# Mutating a minibinder against a DUF1795 protein

The target is a DUF1795 domain-containing protein from Morganellaceae.

Target sequence: MNNTHDLAPFHFNQGSVMLPASWQDASILVLNSQDEKNGTSFTVSRDNLPWGLAFSQFAEREMTAISKQLKDYEAITHESGELNNFETETFEFRWRAPSGPVHQLMLLLNVPEQVLIFTGTCQGEMTATQREQMLAMMATFQPRDGQTDNG

Starting minibinder: MSERTRRKAEKILAGLPFDQAGIKTEELKEEFIRENLEWLETIDEENILEGLDEDEQRRFRKIFLTNLIFFARRNR

Predicted structure:
């Protein structure tokens, strides 16, 4: 690791470390339900919005490309929206992974300097209740620049 | 799929976060990689990428991560 004078904090749940400015956050968050009956996963991944491309055009381009690379792809819904004043594009689809059928909700979120991608994944088909719970969980997103006083 | 595409896919698969997903043995890693290469063979060749560019590699990395999550669940 190269130590320089231009260090900045990188924050995670347990604390922070000081990193050189040349380091890029490429982290992926994977959370699994501890309730084994639920069988769902939630992931956060990242992408870059190409300079000069509108967010909705980027989202459509990415989903179109992904759909061609997924076996037995089936589109279910697509909605444009906003979350905390950030543009969103939410795609719902099914496909067949090596382990069997998969149902996903994928929400792209246009935040400063990157695209955040929230993905809810279920083996088999999502029930209406699972779908609503996953969407409600994603909708709780709040950016760090806000402070919440929980004492 | 072409040998060049296969080698690039193997690189992406080998670079996945196996330890973080709880896949700790070389035997399980090799099984996962083999499963996913076989799965790739089932995708229409005209939709499988000539020479995987950076965007395609990024997209496949996300797809393979989804596959790893389910593989890890199946193997604890």
């Amino acid at each position: 690791m190269n130590n320089t004078h231009d260090l900045a904090p990188f924050h995670f749940n347990q604390g922070s470390v000081m990193l050189p400015a040349s380091w890029q956050d490429a982290s992926i968050l994977v959370l699994n339900s501890q309730d084994e009956k639920n069988g769902t996963s939630f992931t956060v991944s990242r992408d870059n919005l190409p300079w000069g491309l509108a967010f909705s055009q980027f989202a459509e381009r990415e989903m179109t490309a992904i759909s061609k690379q997924l076996k037995d792809y089936e589109a279910i819904t697509h909605e444009s929206g906003e979350l905390n004043n950030f543009e969103t594009e939410t795609f719902e689809f099914r496909w067949r992974a090596p382990s069997g059928p998969v149902h996903q909700l994928m929400l792209l979120l246009n935040v400063p300097e990157q695209v955040l991608i929230f993905t809810g994944t279920c083996q088999g088909e999502m029930t209406a209740t699972q779908r609503e719970q996953m969407l409600a969980m994603m909708a709780t997103f709040q950016p760090r620049d806000g402070q919440t006083d929980n004492g | 799929m072409s040998e060049r595409t296969r080698r690039k896919a193997e690189k992406i698969l080998a670079g996945l976060p196996f330890d973080q997903a709880g896949i700790k043995t070389e035997e399980l890693k090799e099984e996962f990689i083999r499963e996913n290469l076989e799965w790739l063979e089932t995708i229409d060749e005209e939709n499988i990428l000539e020479g995987l560019d950076e965007d395609e590699q990024r997209r496949f990395r996300k797809i393979f991560l989804t596959n790893l999550i389910f593989f890890a669940r199946r193997n604890r």

All structures here are predictions, and every verdict on binding is computed from them rather than measured.

## Round 1

What does K29R/L49E do, given that binder Lys29 has no lasting target contact and binder Leu49 only grazes target Gln69?

The pair is predicted to be harmless, and the starting design remains the incumbent, the best so far and the basis for the next mutation. Neither new residue holds a contact, which probably explains the tie.

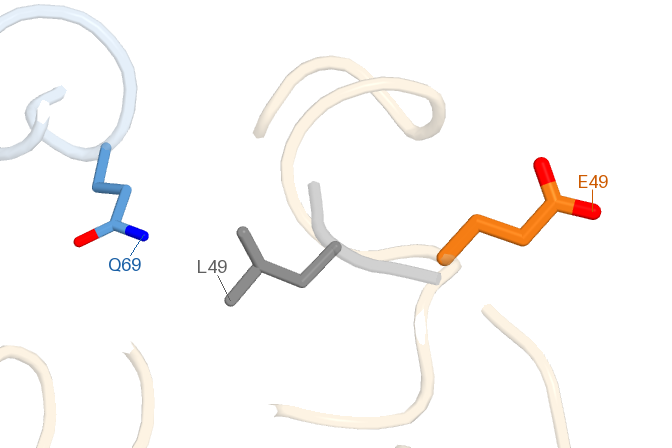
L49E beside target Gln69, with the old side chain gray, the new one orange and the target blue. Each close-up shows one of several predicted models, with close polar atoms joined by dashes; the description keeps to bonds found in a majority of the models.

## Round 2

Binder Trp39, in helix 2, lies against target Trp95, Ala97 and Pro98 and hydrogen-bonds to the Arg96 backbone. How does W39L fare?

It underperforms badly in silico, and the model finds no reliable binding arrangement. Leucine is hydrophobic too, but the site seems to need tryptophan's broad ring and its hydrogen-bond donor.

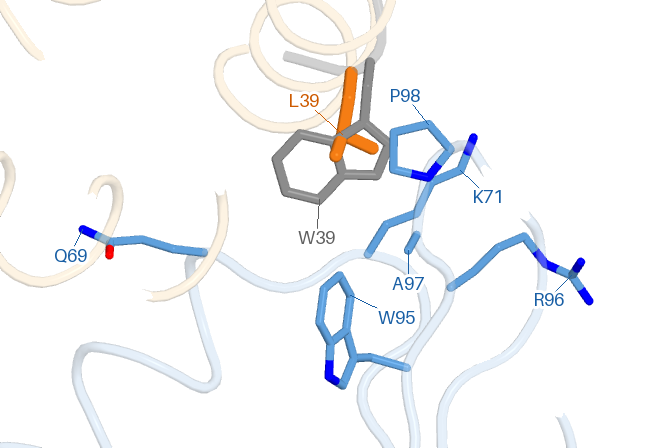
W39L laid onto the earlier design's pose, near target Trp95, Arg96, Ala97 and Pro98.

## Round 3

In helix 3, binder Asn67 rests on target Pro98. What follows from N67Y?

The variant is far less likely to bind, by the model, which cannot place it with confidence. A tyrosine ring may be too bulky beside this target loop.

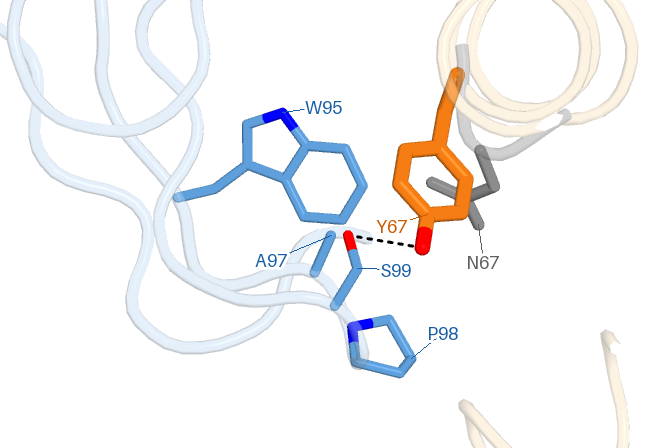
N67Y with target Trp95, Ala97, Pro98 and Ser99.

## Round 4

Binder Arg59, in helix 3, forms a salt bridge with target Glu62 and leans on Ala65 and Ile66, close to the like-charged Arg61. What is the effect of R59G?

It is predicted to be very harmful, leaving no dependable pose. Glycine removes both charge and packing surface, and may also loosen the helix.

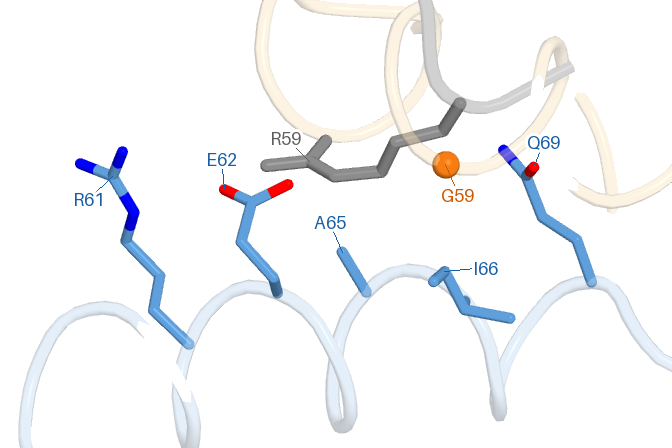
R59G with target Arg61, Glu62, Ala65 and Ile66.

## Round 5

Binder Asn36, in helix 2, just brushes target Pro98. How does N36L compare with the incumbent?

In silico it underperforms by a wide margin, and no convincing complex emerges. So faint a contact does not explain so large a loss.

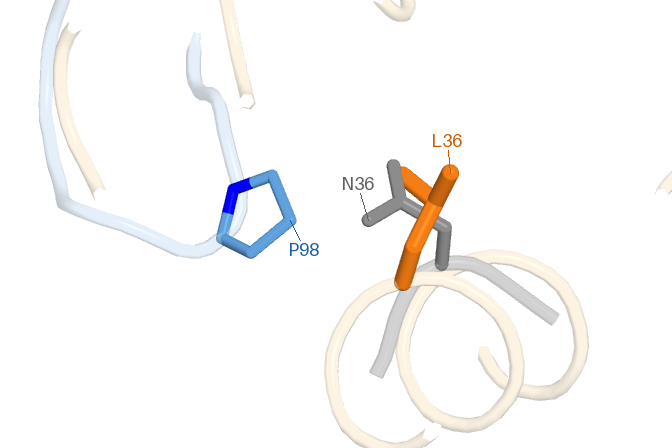
N36L beside target Pro98.

## Round 6

Binder Arg59 and Lys62 form salt bridges with target Glu62 and Asp47, respectively. What happens with R59K/K62S?

By the model, binding becomes much less likely, with no trustworthy pose. Serine cannot keep its salt bridge, and lysine may lack arginine's reach, but their shares of the loss cannot be separated.

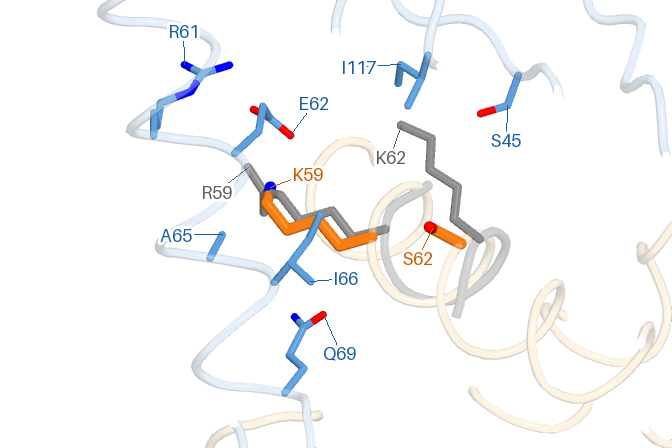
R59K/K62S with target Ser45, Glu62, Ala65 and Ile117.

## Round 7

Binder Ile63, in helix 3, sits against target Leu70 and Trp95. What comes of trimming it with I63V?

The mutation is predicted to be helpful, and the variant becomes the incumbent. Val63 keeps both contacts, binder Trp39 and Ile43 now meet target Lys71, and the backbone of binder Glu56 hydrogen-bonds to target Gln69. The smaller side chain may let this design settle differently.

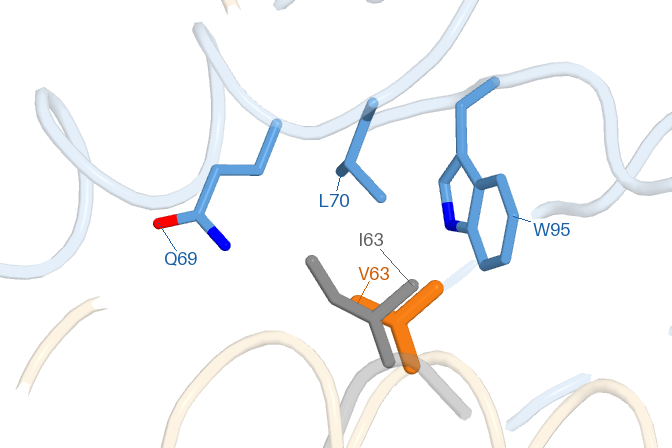
I63V with target Gln69, Leu70 and Trp95.

## Round 8

Binder Asn67 still touches target Pro98. How does the hydrophobic swap N67I perform?

It greatly underperforms the incumbent in silico. Ile67 reaches target Trp95 as well as Pro98, and helix 3 gains other contacts. However, binder Glu35 loses target Pro98, and binder Trp39 loses target Lys71 and its hydrogen bond to Arg96. The branched side chain may push helix 2 out of position.

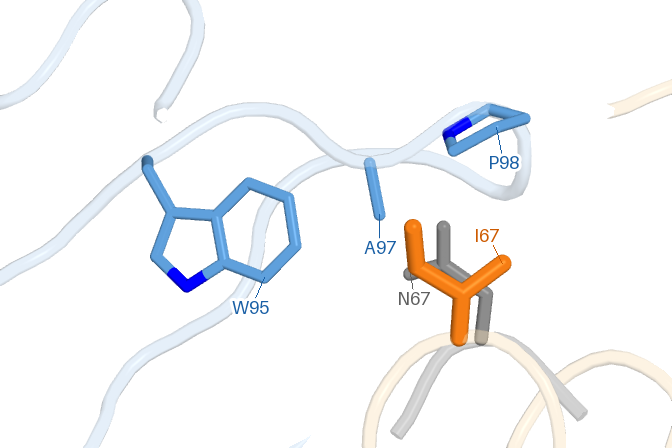
N67I with target Trp95, Ala97 and Pro98.

## Round 9

Binder Arg58 pairs with target Asp47 and Glu62, and binder Arg59 shares Glu62. Where does R58V/R59Y lead?

The pair is predicted to be severely harmful, and its placement is uncertain. Removing two positive charges opposite an acidic patch is a plausible cause.

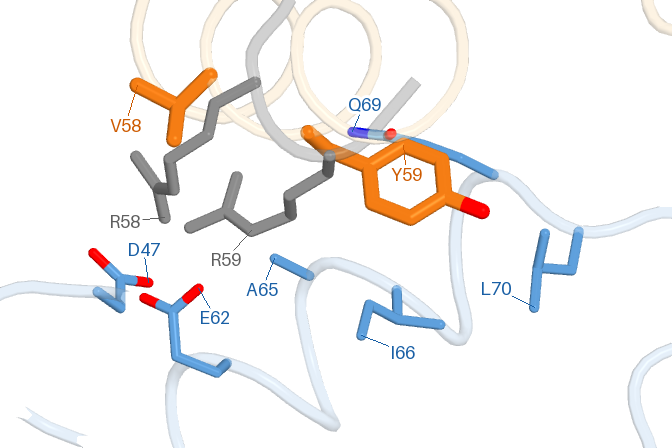
R58V/R59Y with target Asp47, Glu62, Ala65 and Ile66.

## Round 10

Binder Trp39 now touches target Lys71 as well as the stretch from Trp95 to Pro98. What does W39M do?

The model rates it far less likely to bind and settles on no clear pose. Flexible methionine presumably replaces neither the flat ring nor its hydrogen bond.

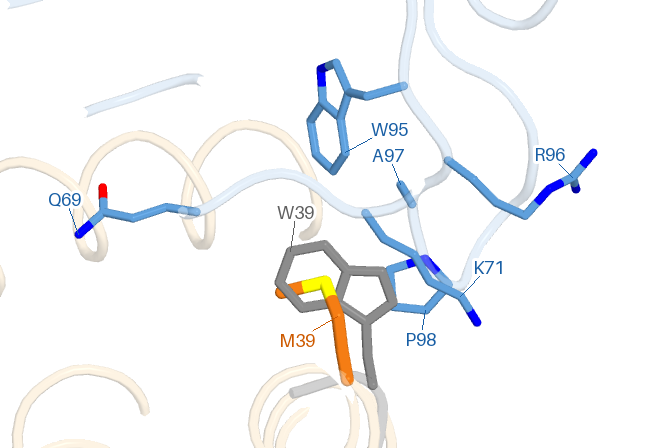
W39M with target Lys71, Trp95, Arg96 and Pro98.

## Round 11

Late in helix 3, binder Arg73 lies on target Gly39 and hydrogen-bonds to the Thr40 backbone. How does R73Q turn out?

It underperforms in silico. Gln73 only skims target Asn32, Gly39, Thr40, Ser41 and Gln123, suggesting that a looser fit at this edge is the cost.

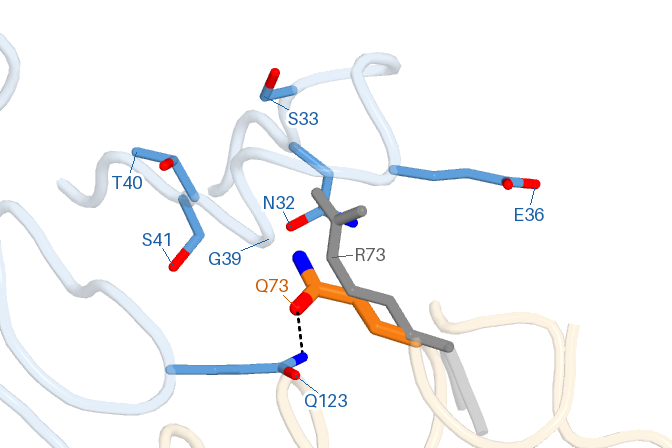
R73Q with target Asn32, Gly39, Thr40, Ser41 and Gln123.

## Round 12

What happens when W39V replaces the binder ring that spans target Lys71, Trp95, Ala97 and Pro98?

The mutation is predicted to be highly harmful. Val39 retains only Pro98, while binder Glu35 loses that proline and binder Thr42 loses its hydrogen bond to target Lys71. Tryptophan appears to hold its neighbours in place too.

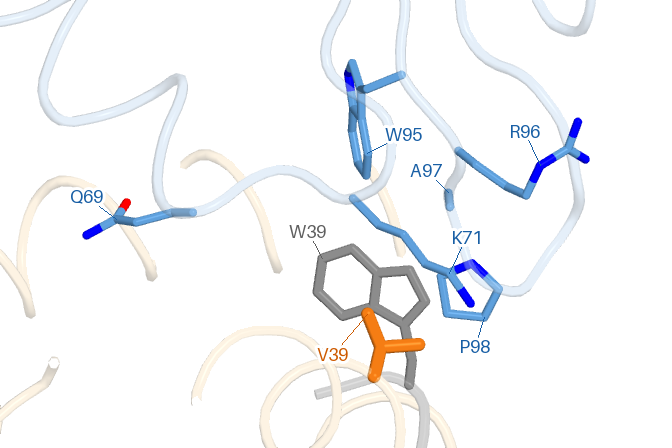
W39V with target Lys71, Trp95, Ala97 and Pro98.

## Round 13

Binder Phe70, in helix 3, presses on target strand residues Thr121 and Gln123. How does F70L compare?

It outperforms the incumbent in silico and takes its place. Leu70 contacts target Val102 and Gln123, and binder Arg73 gains a hydrogen bond to target Ser41. A smaller hydrophobic side chain may fit this surface more comfortably.

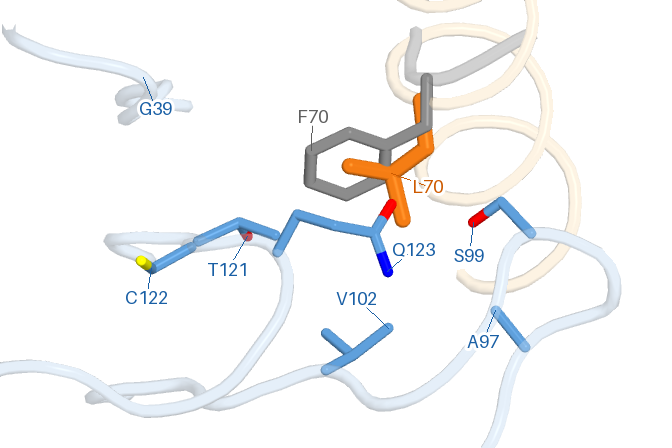
F70L with target Val102, Thr121 and Gln123.

## Round 14

Binder loop residue Asp19 has no stable target contact, while binder Leu70 meets target Val102 and Gln123. What does D19E/L70F bring?

This variant is less likely to bind, by the model. Glu19 makes no lasting contact, and Phe70 adds target Thr121, but binder Arg73 loses its bond to target Ser41. Given round 13, the restored ring is the likelier cause.

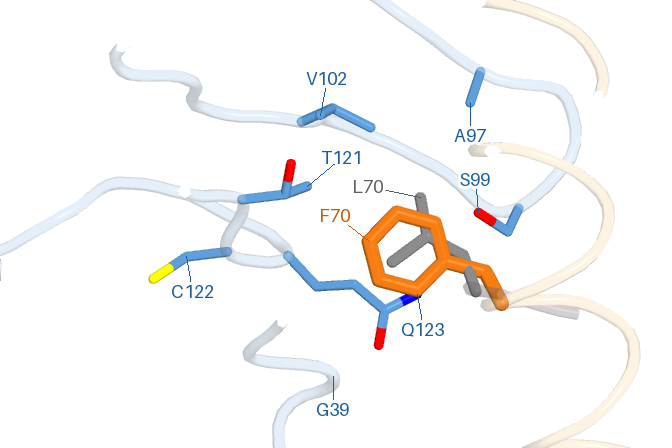
L70F with target Val102, Thr121 and Gln123.

## Round 15

Binder Asn36 grazes target Pro98, and binder Asn67 rests against it. What is the result of N36W/N67L?

Together they are predicted to be very harmful, with no reliable complex. Crowding near the proline is possible, though neither mutation is tested alone.

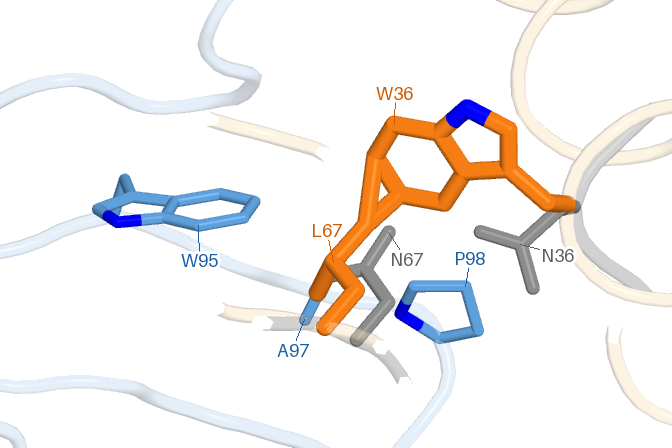
N36W/N67L with target Trp95, Ala97 and Pro98.

## Round 16

Binder loop residue Ala21 makes no regular target contact, and binder Val63 touches target Leu70 and Trp95. How does A21L/V63I fare?

By the model it is more likely to bind, and it becomes the incumbent. Leu21 brushes target Val30, Ile63 adds target Gln69 to valine's contacts, and binder Glu56 also rests on Gln69. Valine won in round 7, so the preference at position 63 may depend on the surrounding sequence; neither mutation can take sole credit.

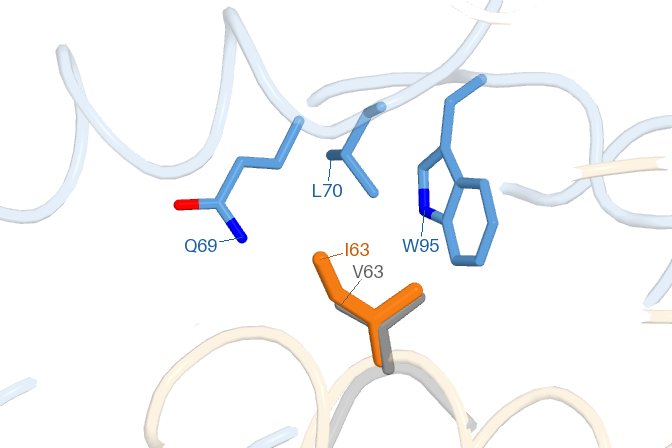
V63I with target Gln69, Leu70 and Trp95.

## Round 17

Binder Ile69 covers target Val30, while binder Arg73 touches target Gly39 and hydrogen-bonds to Asn32 and the Thr40 backbone. What does I69L/R73E change?

The pair is predicted to be harmless, and the incumbent stays. Leu69 keeps Val30, and Glu73 keeps Gly39 without the hydrogen bonds. Binder Thr42 loses its bond to target Lys71, but binder Lys62 meets target Ser45 and binder Arg74 bonds to target Ser99. Gains and losses may cancel.

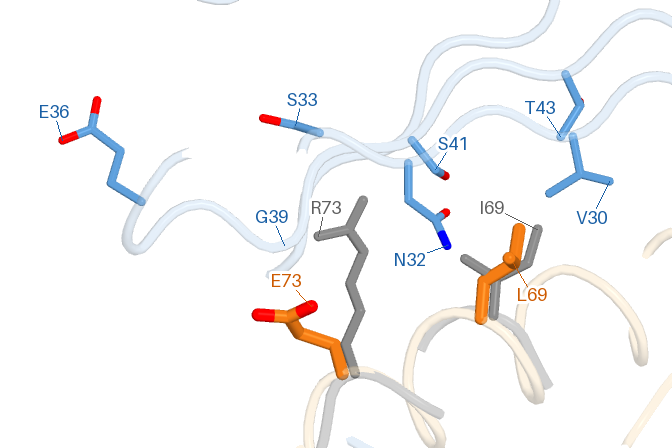
I69L/R73E with target Val30, Asn32 and Gly39.

## Round 18

Binder Arg59 bridges to target Glu62 and lies along Ala65, Ile66 and Gln69. What follows from R59V?

It underperforms heavily in silico. Val59 keeps the packing but loses the salt bridge, and binder Glu56 lets go of target Gln69. Although binder Lys62 now pairs with Glu62, arginine's combination of length and charge seems hard to replace.

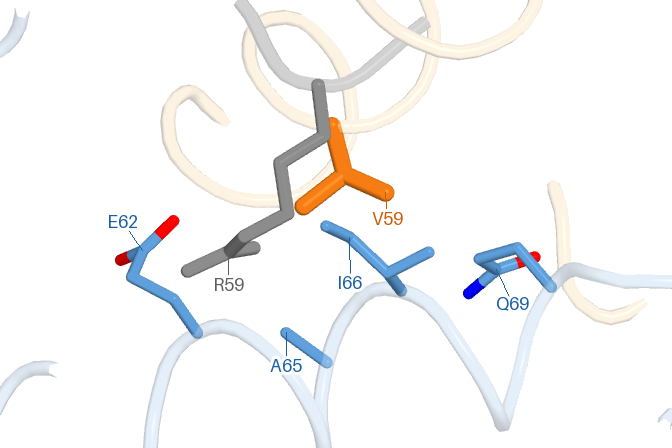
R59V with target Glu62, Ala65, Ile66 and Gln69.

## What the target wants

The best design is the incumbent from round 16. It differs from the start by A21L/F70L, far outperforms it in silico and has a confidently predicted interface.

Final sequence: MSERTRRKAEKILAGLPFDQLGIKTEELKEEFIRENLEWLETIDEENILEGLDEDEQRRFRKIFLTNLILFARRNR

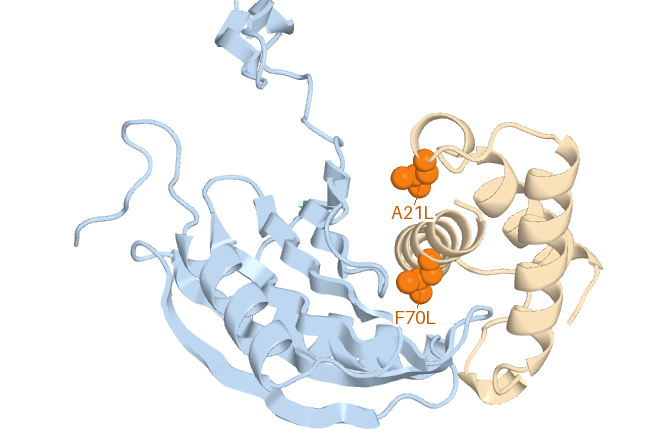
The final complex, with the target pale blue, the binder pale orange and the A21L/F70L side chains as orange spheres.

The predictions favor two binder anchors: tryptophan at 39, against target Trp95 to Pro98, and arginine at 59, paired with target Glu62. Binder Arg58 and Lys62 add positive charge opposite target Asp47, though neither is tested alone.

Along binder helix 3, they favor medium-sized hydrophobic side chains: isoleucine or valine at 63 against target Leu70 and Trp95, isoleucine or perhaps leucine at 69 against target Val30, and leucine over phenylalanine at 70. Binder position 73 does better with arginine than glutamine, although glutamate is tolerated alongside I69L.

The predictions argue against replacing either anchor, or exchanging binder Asn36 and Asn67 for bulkier, more hydrophobic residues beside target Pro98.